# Fitting a minibinder to an EAL domain-containing protein

A strand edge offers backbone hydrogen bonds, while the nonpolar side chains of neighbouring helices offer surface to bury. This site on an EAL domain-containing protein from Enterobacterales presents both to a 68-residue minibinder, with charged residues close by. All structures and outcomes here are computed predictions, untested by experiment.

Target: LYNSQFRFVKLDRFLLWDFMKKSGGEGLMRALLRFFYLNQYKVIIEGVETPEHKKWLDEMPYYALQGKLWKESSIKDLN

Starting binder: SNPTLTLSIEVIDLDDEEKKDKPRELKIKIIAPTKELIKAFKDSRKELVADLKKNNYEIVKLEVVLEN

This is the structural model for those sequences.
Amino acid sequence: LYNSQFRFVKLDRFLLWDFMKKSGGEGLMRALLRFFYLNQYKVIIEGVETPEHKKWLDEMPYYALQGKLWKESSIKDLN
Amino acid sequence: SNPTLTLSIEVIDLDDEEKKDKPRELKIKIIAPTKELIKAFKDSRKELVADLKKNNYEIVKLEVVLEN
């Protein structure tokens, strides 16, 4: 029997907030998320506190979001 | 089950003013919790650089260090 082993990486809220301020920050985040995906990591993004934060992350390949917008992690189904 | 790894990434945009004709220069410091993640960043460096260049960023320095 194989056990699935997942390595999870958590990106801290200051990274999210800093990238949202940068010109081209969406591309920066997508590049990091692609890197982790290709290396078999699942990414949890912290600091999602507003609907605007959530919208900025739309269609990005994260695994879960955490922050004041929810009391618990949100798991996104990625196909 | 593996524990969750927390990664610290510091990104410094060296250009304080927006310059329409030039890529923005970045310094990136990654503080990784494991040697395996450090190796992954080093092995995938070219792909990361290419992705950032598509977004008008040039990496001037990429520093990857192990968290103490």

Each variant mutates the parent, the best binder so far, and is compared with it.

## V11I and L26Y

Binder V11, on the first strand, contacts target F19 and K22; binder L26, on the second, grazes target L28. Is this variant a better binder than the parent?

Prediction: No, they are on par. I11 adds target L28. Y26 hydrogen-bonds to the target S23 backbone, but binder Y57 loses that bond, suggesting an even trade.

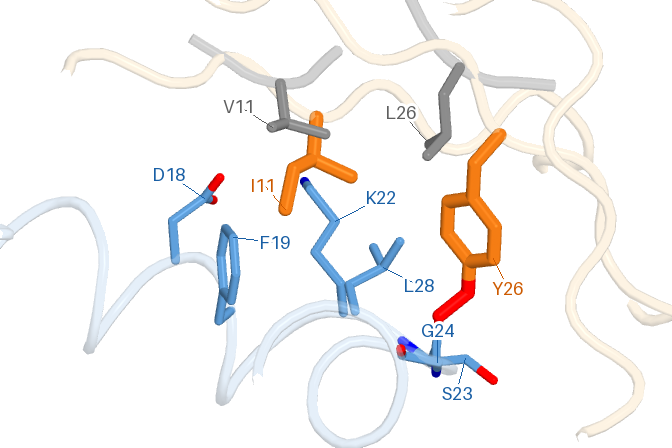
V11I and L26Y (old side chains gray, new orange) near target F19, K22, S23 and L28 (blue). Here and below, any dashes link polar atoms that lie close in one sampled model; the description keeps to bonds found in a majority of the models.

## N55A

N55, in the binder's helix, rests against target G27. Is binding lost with N55A?

Prediction: No, it is preserved. Alanine keeps the contact, so the amide seems dispensable.

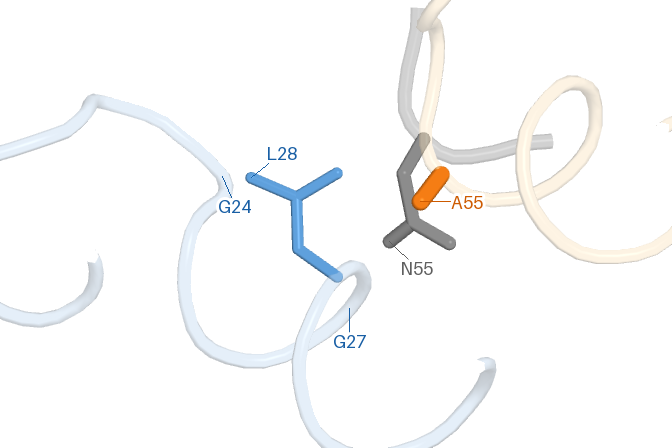
N55A beside target G24, G27 and L28.

## L5D and E18L

Binder L5, on the first strand, pairs backbone to backbone with target F8 and K10; binder loop residue E18 has no steady contact. What should these mutations do to binding?

Prediction: Probably nothing. D5 loses the bond to target F8 but keeps K10, plausibly because backbone pairing needs no particular side chain. L18 stays unengaged.

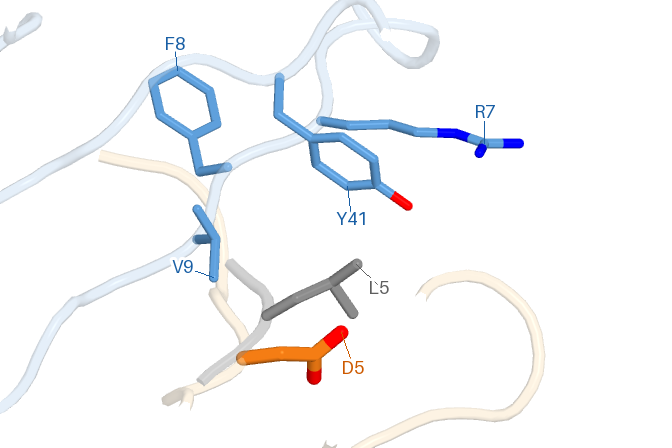
L5D near target R7, F8, V9 and Y41.

## T4P

Binder loop residue T4 touches target F8 and K10. Does T4P help, hurt or change nothing?

Prediction: It is neutral. Proline touches both residues too, suggesting that the hydroxyl matters little here.

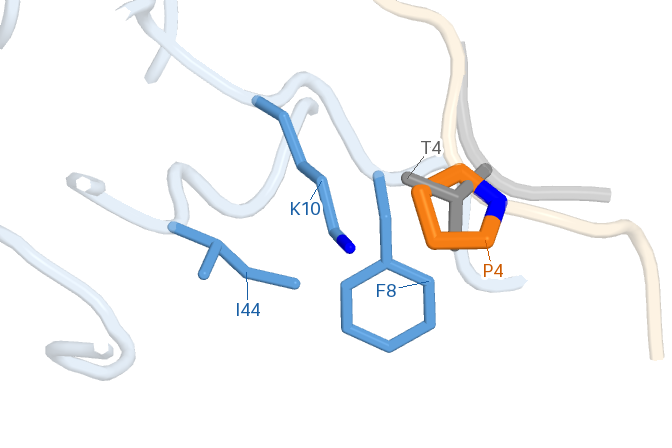
T4P beside target F8 and K10.

## F41K and L52R

In the binder's helix, F41 meets target F35 and F36, and L52 meets target L28. Does this pair reduce binding?

Prediction: Yes, greatly. No reliable bound arrangement emerges. Burying charges against nonpolar side chains is probably costly, though neither mutation is tested alone.

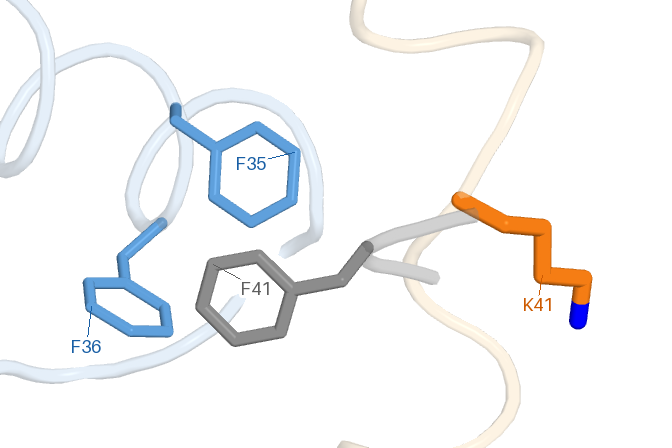
F41K beside target F35 and F36.

## I9E and N55T

Binder I9, on the first strand, lies against target L15 and L32; binder N55 touches target G27. Is this change neutral?

Prediction: No, it is detrimental, and the binder's placement becomes uncertain. Since position 55 tolerates alanine, a carboxylate between leucines is the likelier cause.

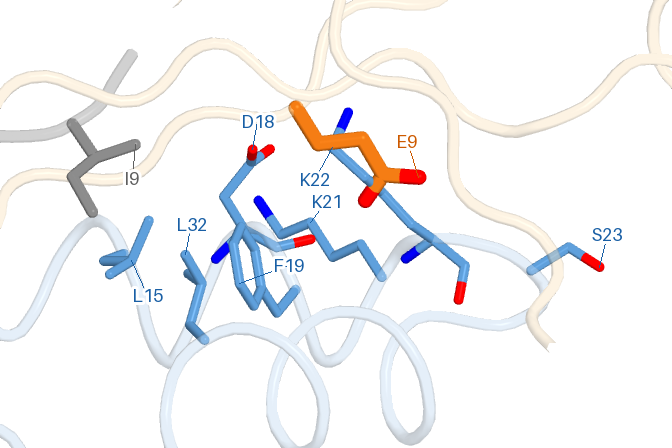
I9E, overlaid on the parent's pose, near target L15, F19 and L32.

## V11M

Binder V11 contacts target F19 and K22. Does methionine make a better binder?

Prediction: No, the two are about equal. The longer side chain also reaches target L28, apparently adding too little to matter.

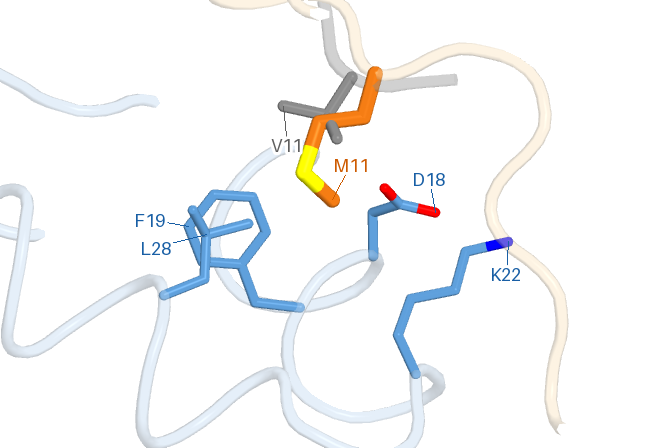
V11M near target F19, K22 and L28.

## D51S

D51, in the binder's helix, touches target A31 and forms a salt bridge with target R34. Is binding lost with D51S?

Prediction: No, there is a large gain, and this variant becomes the parent. S51 hydrogen-bonds to the target A31 backbone. The binder shifts, bringing its L26, L37 and E47 against target L28, R7 and F35, respectively, while some earlier helix contacts lapse. A small, uncharged residue may permit a better overall fit.

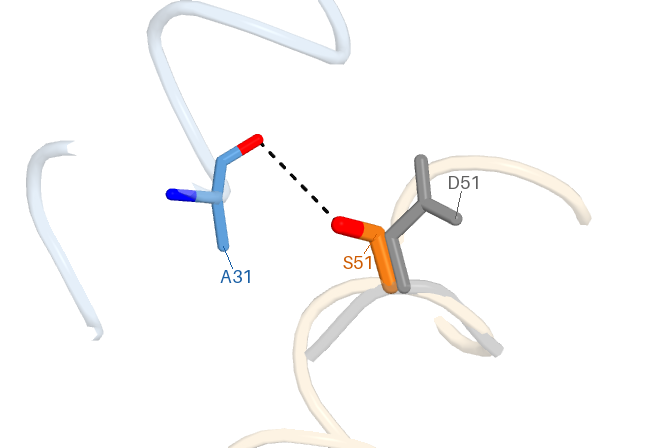
D51S beside target A31, with the old binder overlaid on the new pose.

## K29F

Binder K29, on the second strand, has no lasting target contact. What would you expect K29F to do to binding?

Prediction: Probably nothing. Phenylalanine finds no partner either, presumably being too far from the target.

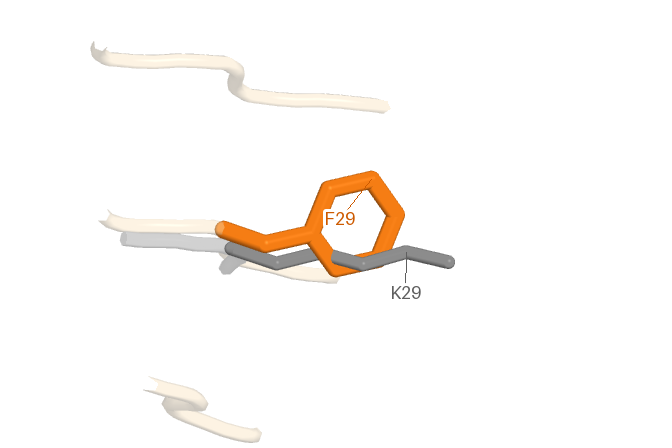
K29F, with no target residue close enough to draw.

## T4S and D43F

Binder T4 touches target F8 and K10; D43, in the binder's helix, has no steady partner. Is this pair helpful, harmful or neutral?

Prediction: Harmful. S4 loses both contacts, F43 gains none, and binder E47 loses a hydrogen bond to target N39. Threonine's methyl may supply packing that proline can replace and serine cannot, but D43F could share the blame.

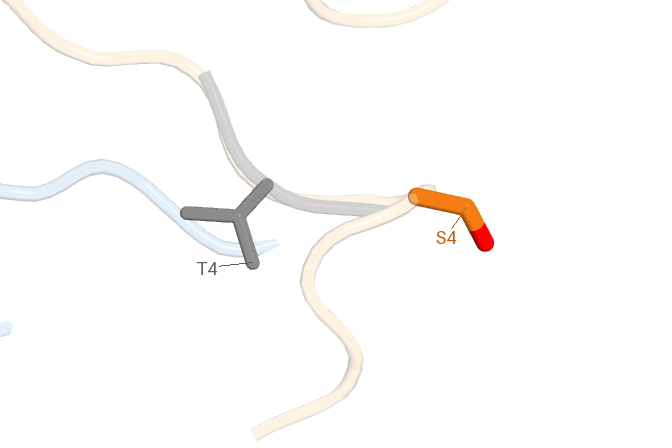
T4S, with the old binder overlaid on the new pose and no target residue within drawing range.

## V11M and L37Y

Binder V11 now touches only target F19, and L37, in the binder's helix, touches target R7. Do these mutations reduce binding?

Prediction: No, they increase it greatly, and both pass into the new parent. M11 contacts target F19, K22 and L28, with a backbone hydrogen bond to K22. Y37 keeps target R7 and hydrogen-bonds to the target F8 backbone. V11M was neutral earlier, which points toward tyrosine, although that was in a different parent.

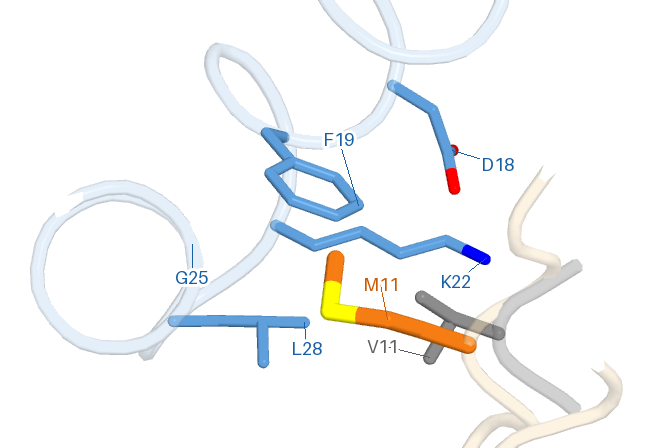
V11M among target F19, K22 and L28.

## T4I and L52Y

Binder T4 contacts target F8, V9 and K10; binder L52 only brushes target L28 and L32. Is this change neutral?

Prediction: No, it is detrimental. I4 keeps only target F8. Y52 meets target L28 and A31, hydrogen-bonding to the L28 backbone. The binder shifts and its L5 loses the bond to target K10, so altered strand pairing may outweigh the new contacts.

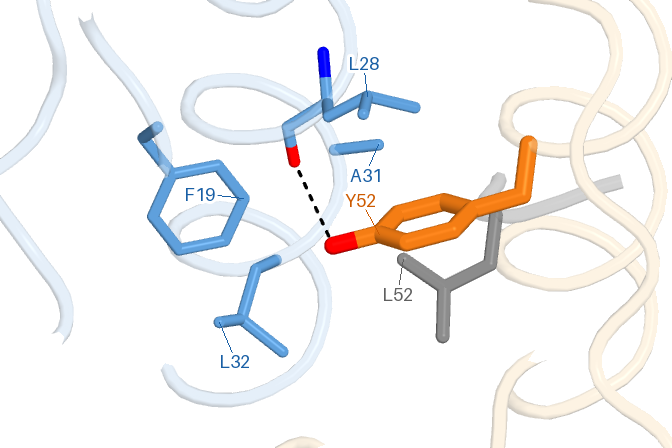
L52Y near target L28, A31 and L32, with the old binder overlaid on the new pose.

## L5G and Y37L

Binder L5 pairs with target F8 and K10 and touches V9; binder Y37 engages target R7 and F8. Does this variant outdo the parent?

Prediction: No, it is a far poorer binder, with no dependable placement. Leucine lacks tyrosine's hydroxyl, and flexible glycine may loosen the strand.

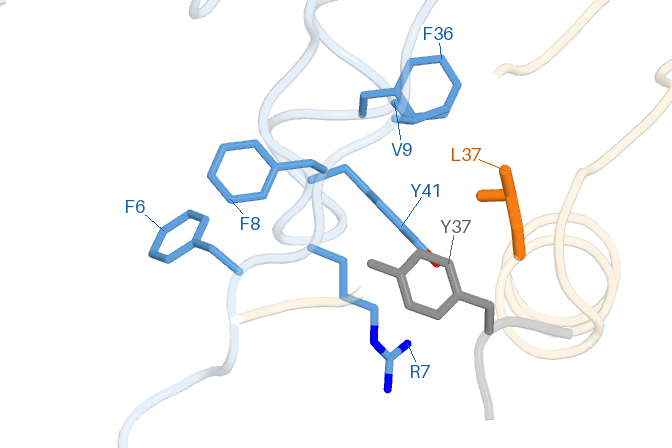
Y37L near target R7, F8 and Y41.

## E17K and Y37L

Binder loop residue E17 makes no stable contact; binder Y37 touches target R7 and bonds to the target F8 backbone. Is binding lost?

Prediction: Yes, it declines. L37 keeps target R7 but loses the hydrogen bond, and binder A40 leaves R7. K17 remains unengaged, so losing tyrosine is the likelier cause.

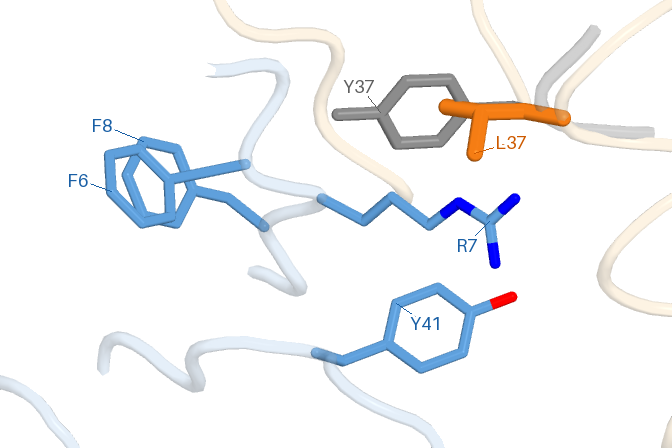
Y37L beside target F6, R7, F8 and Y41.

## L52Y

Binder L52 lightly touches target L28 and L32. What should L52Y alone do to binding?

Prediction: Probably weaken it. Y52 again engages target L28 and A31, and the binder shifts, its N2 losing target F8 and its T4 losing target V9 and K10. The bulky ring seems enough to displace the binder without T4I.

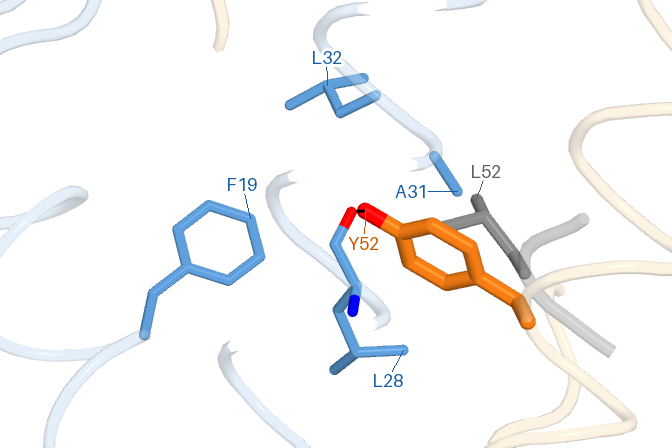
L52Y near target F19, L28, A31 and L32, with the old binder overlaid on the new pose.

## Y37L and L52Y

Binder Y37 holds target R7 and F8, while binder L52 grazes target L28 and L32. How does this pair rate: helpful, harmful or neutral?

Prediction: Very harmful. In a shifted pose, L37 touches target Y41 instead, and Y52 meets target L28 and A31. The missing hydrogen bond at position 37 and the displacement probably compound each other.

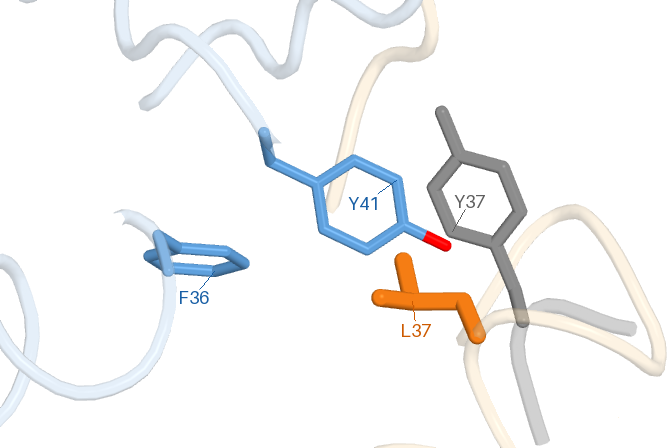
Y37L near target F36 and Y41, with the old binder overlaid on the new pose.

## L5G and A40L

Binder L5 runs along target F8, V9 and K10; A40, in the binder's helix, touches target R7. Does this pair reduce binding?

Prediction: Yes, greatly. The binder shifts, G5 has no steady contact, and L40 only skims target Y41. A loosened strand, crowding at position 40, or both could be responsible.

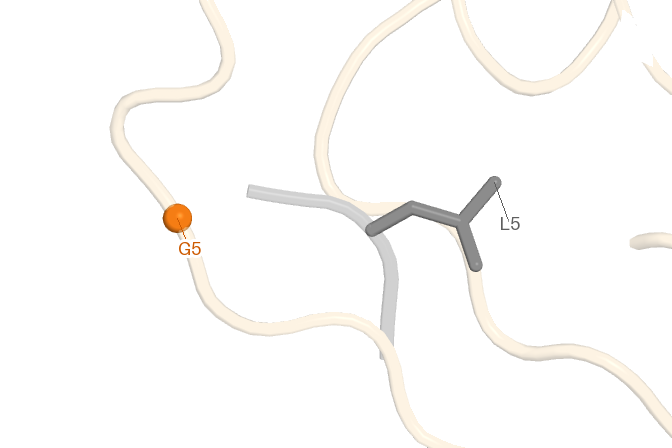
L5G, with the old binder overlaid on the new pose and no target residue near enough to show.

## What this target wants

The best design carries V11M, L37Y and D51S. It is predicted to bind far better than the starting binder, with a confidently modelled interface.

Final binder: SNPTLTLSIEMIDLDDEEKKDKPRELKIKIIAPTKEYIKAFKDSRKELVASLKKNNYEIVKLEVVLEN

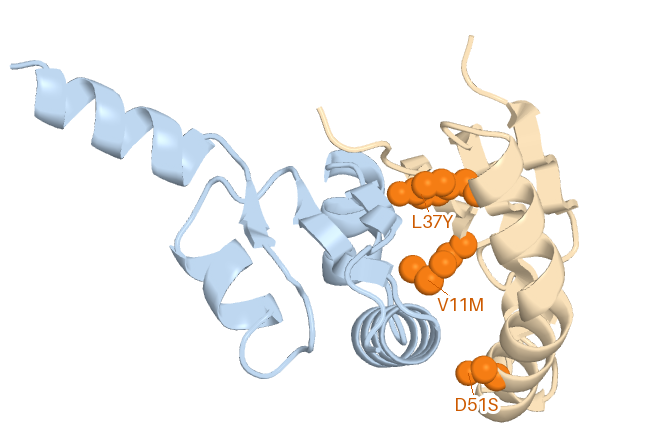
The final complex, with the target pale blue, the binder pale orange and the mutated side chains as orange spheres.

The predictions favor a binder strand whose positions 5 and 7 pair with the target backbone at F8 and K10, preceded by a residue that packs, such as T4. Nonpolar side chains at binder positions 7, 9 and 11 cover target L11, L15, F19, L28, L32 and F36.

On the binder's helix, they favor tyrosine at 37, reaching the target F8 backbone, and small, neutral serine at 51, even at the cost of a salt bridge. Binder S44, E47 and L48 cover target F35.

They disfavor tyrosine at binder position 52, despite its added contacts. On the weaker evidence of paired mutations, they also disfavor charges at 9, 41 and 52, glycine at 5, serine at 4, and possibly extra bulk at 40.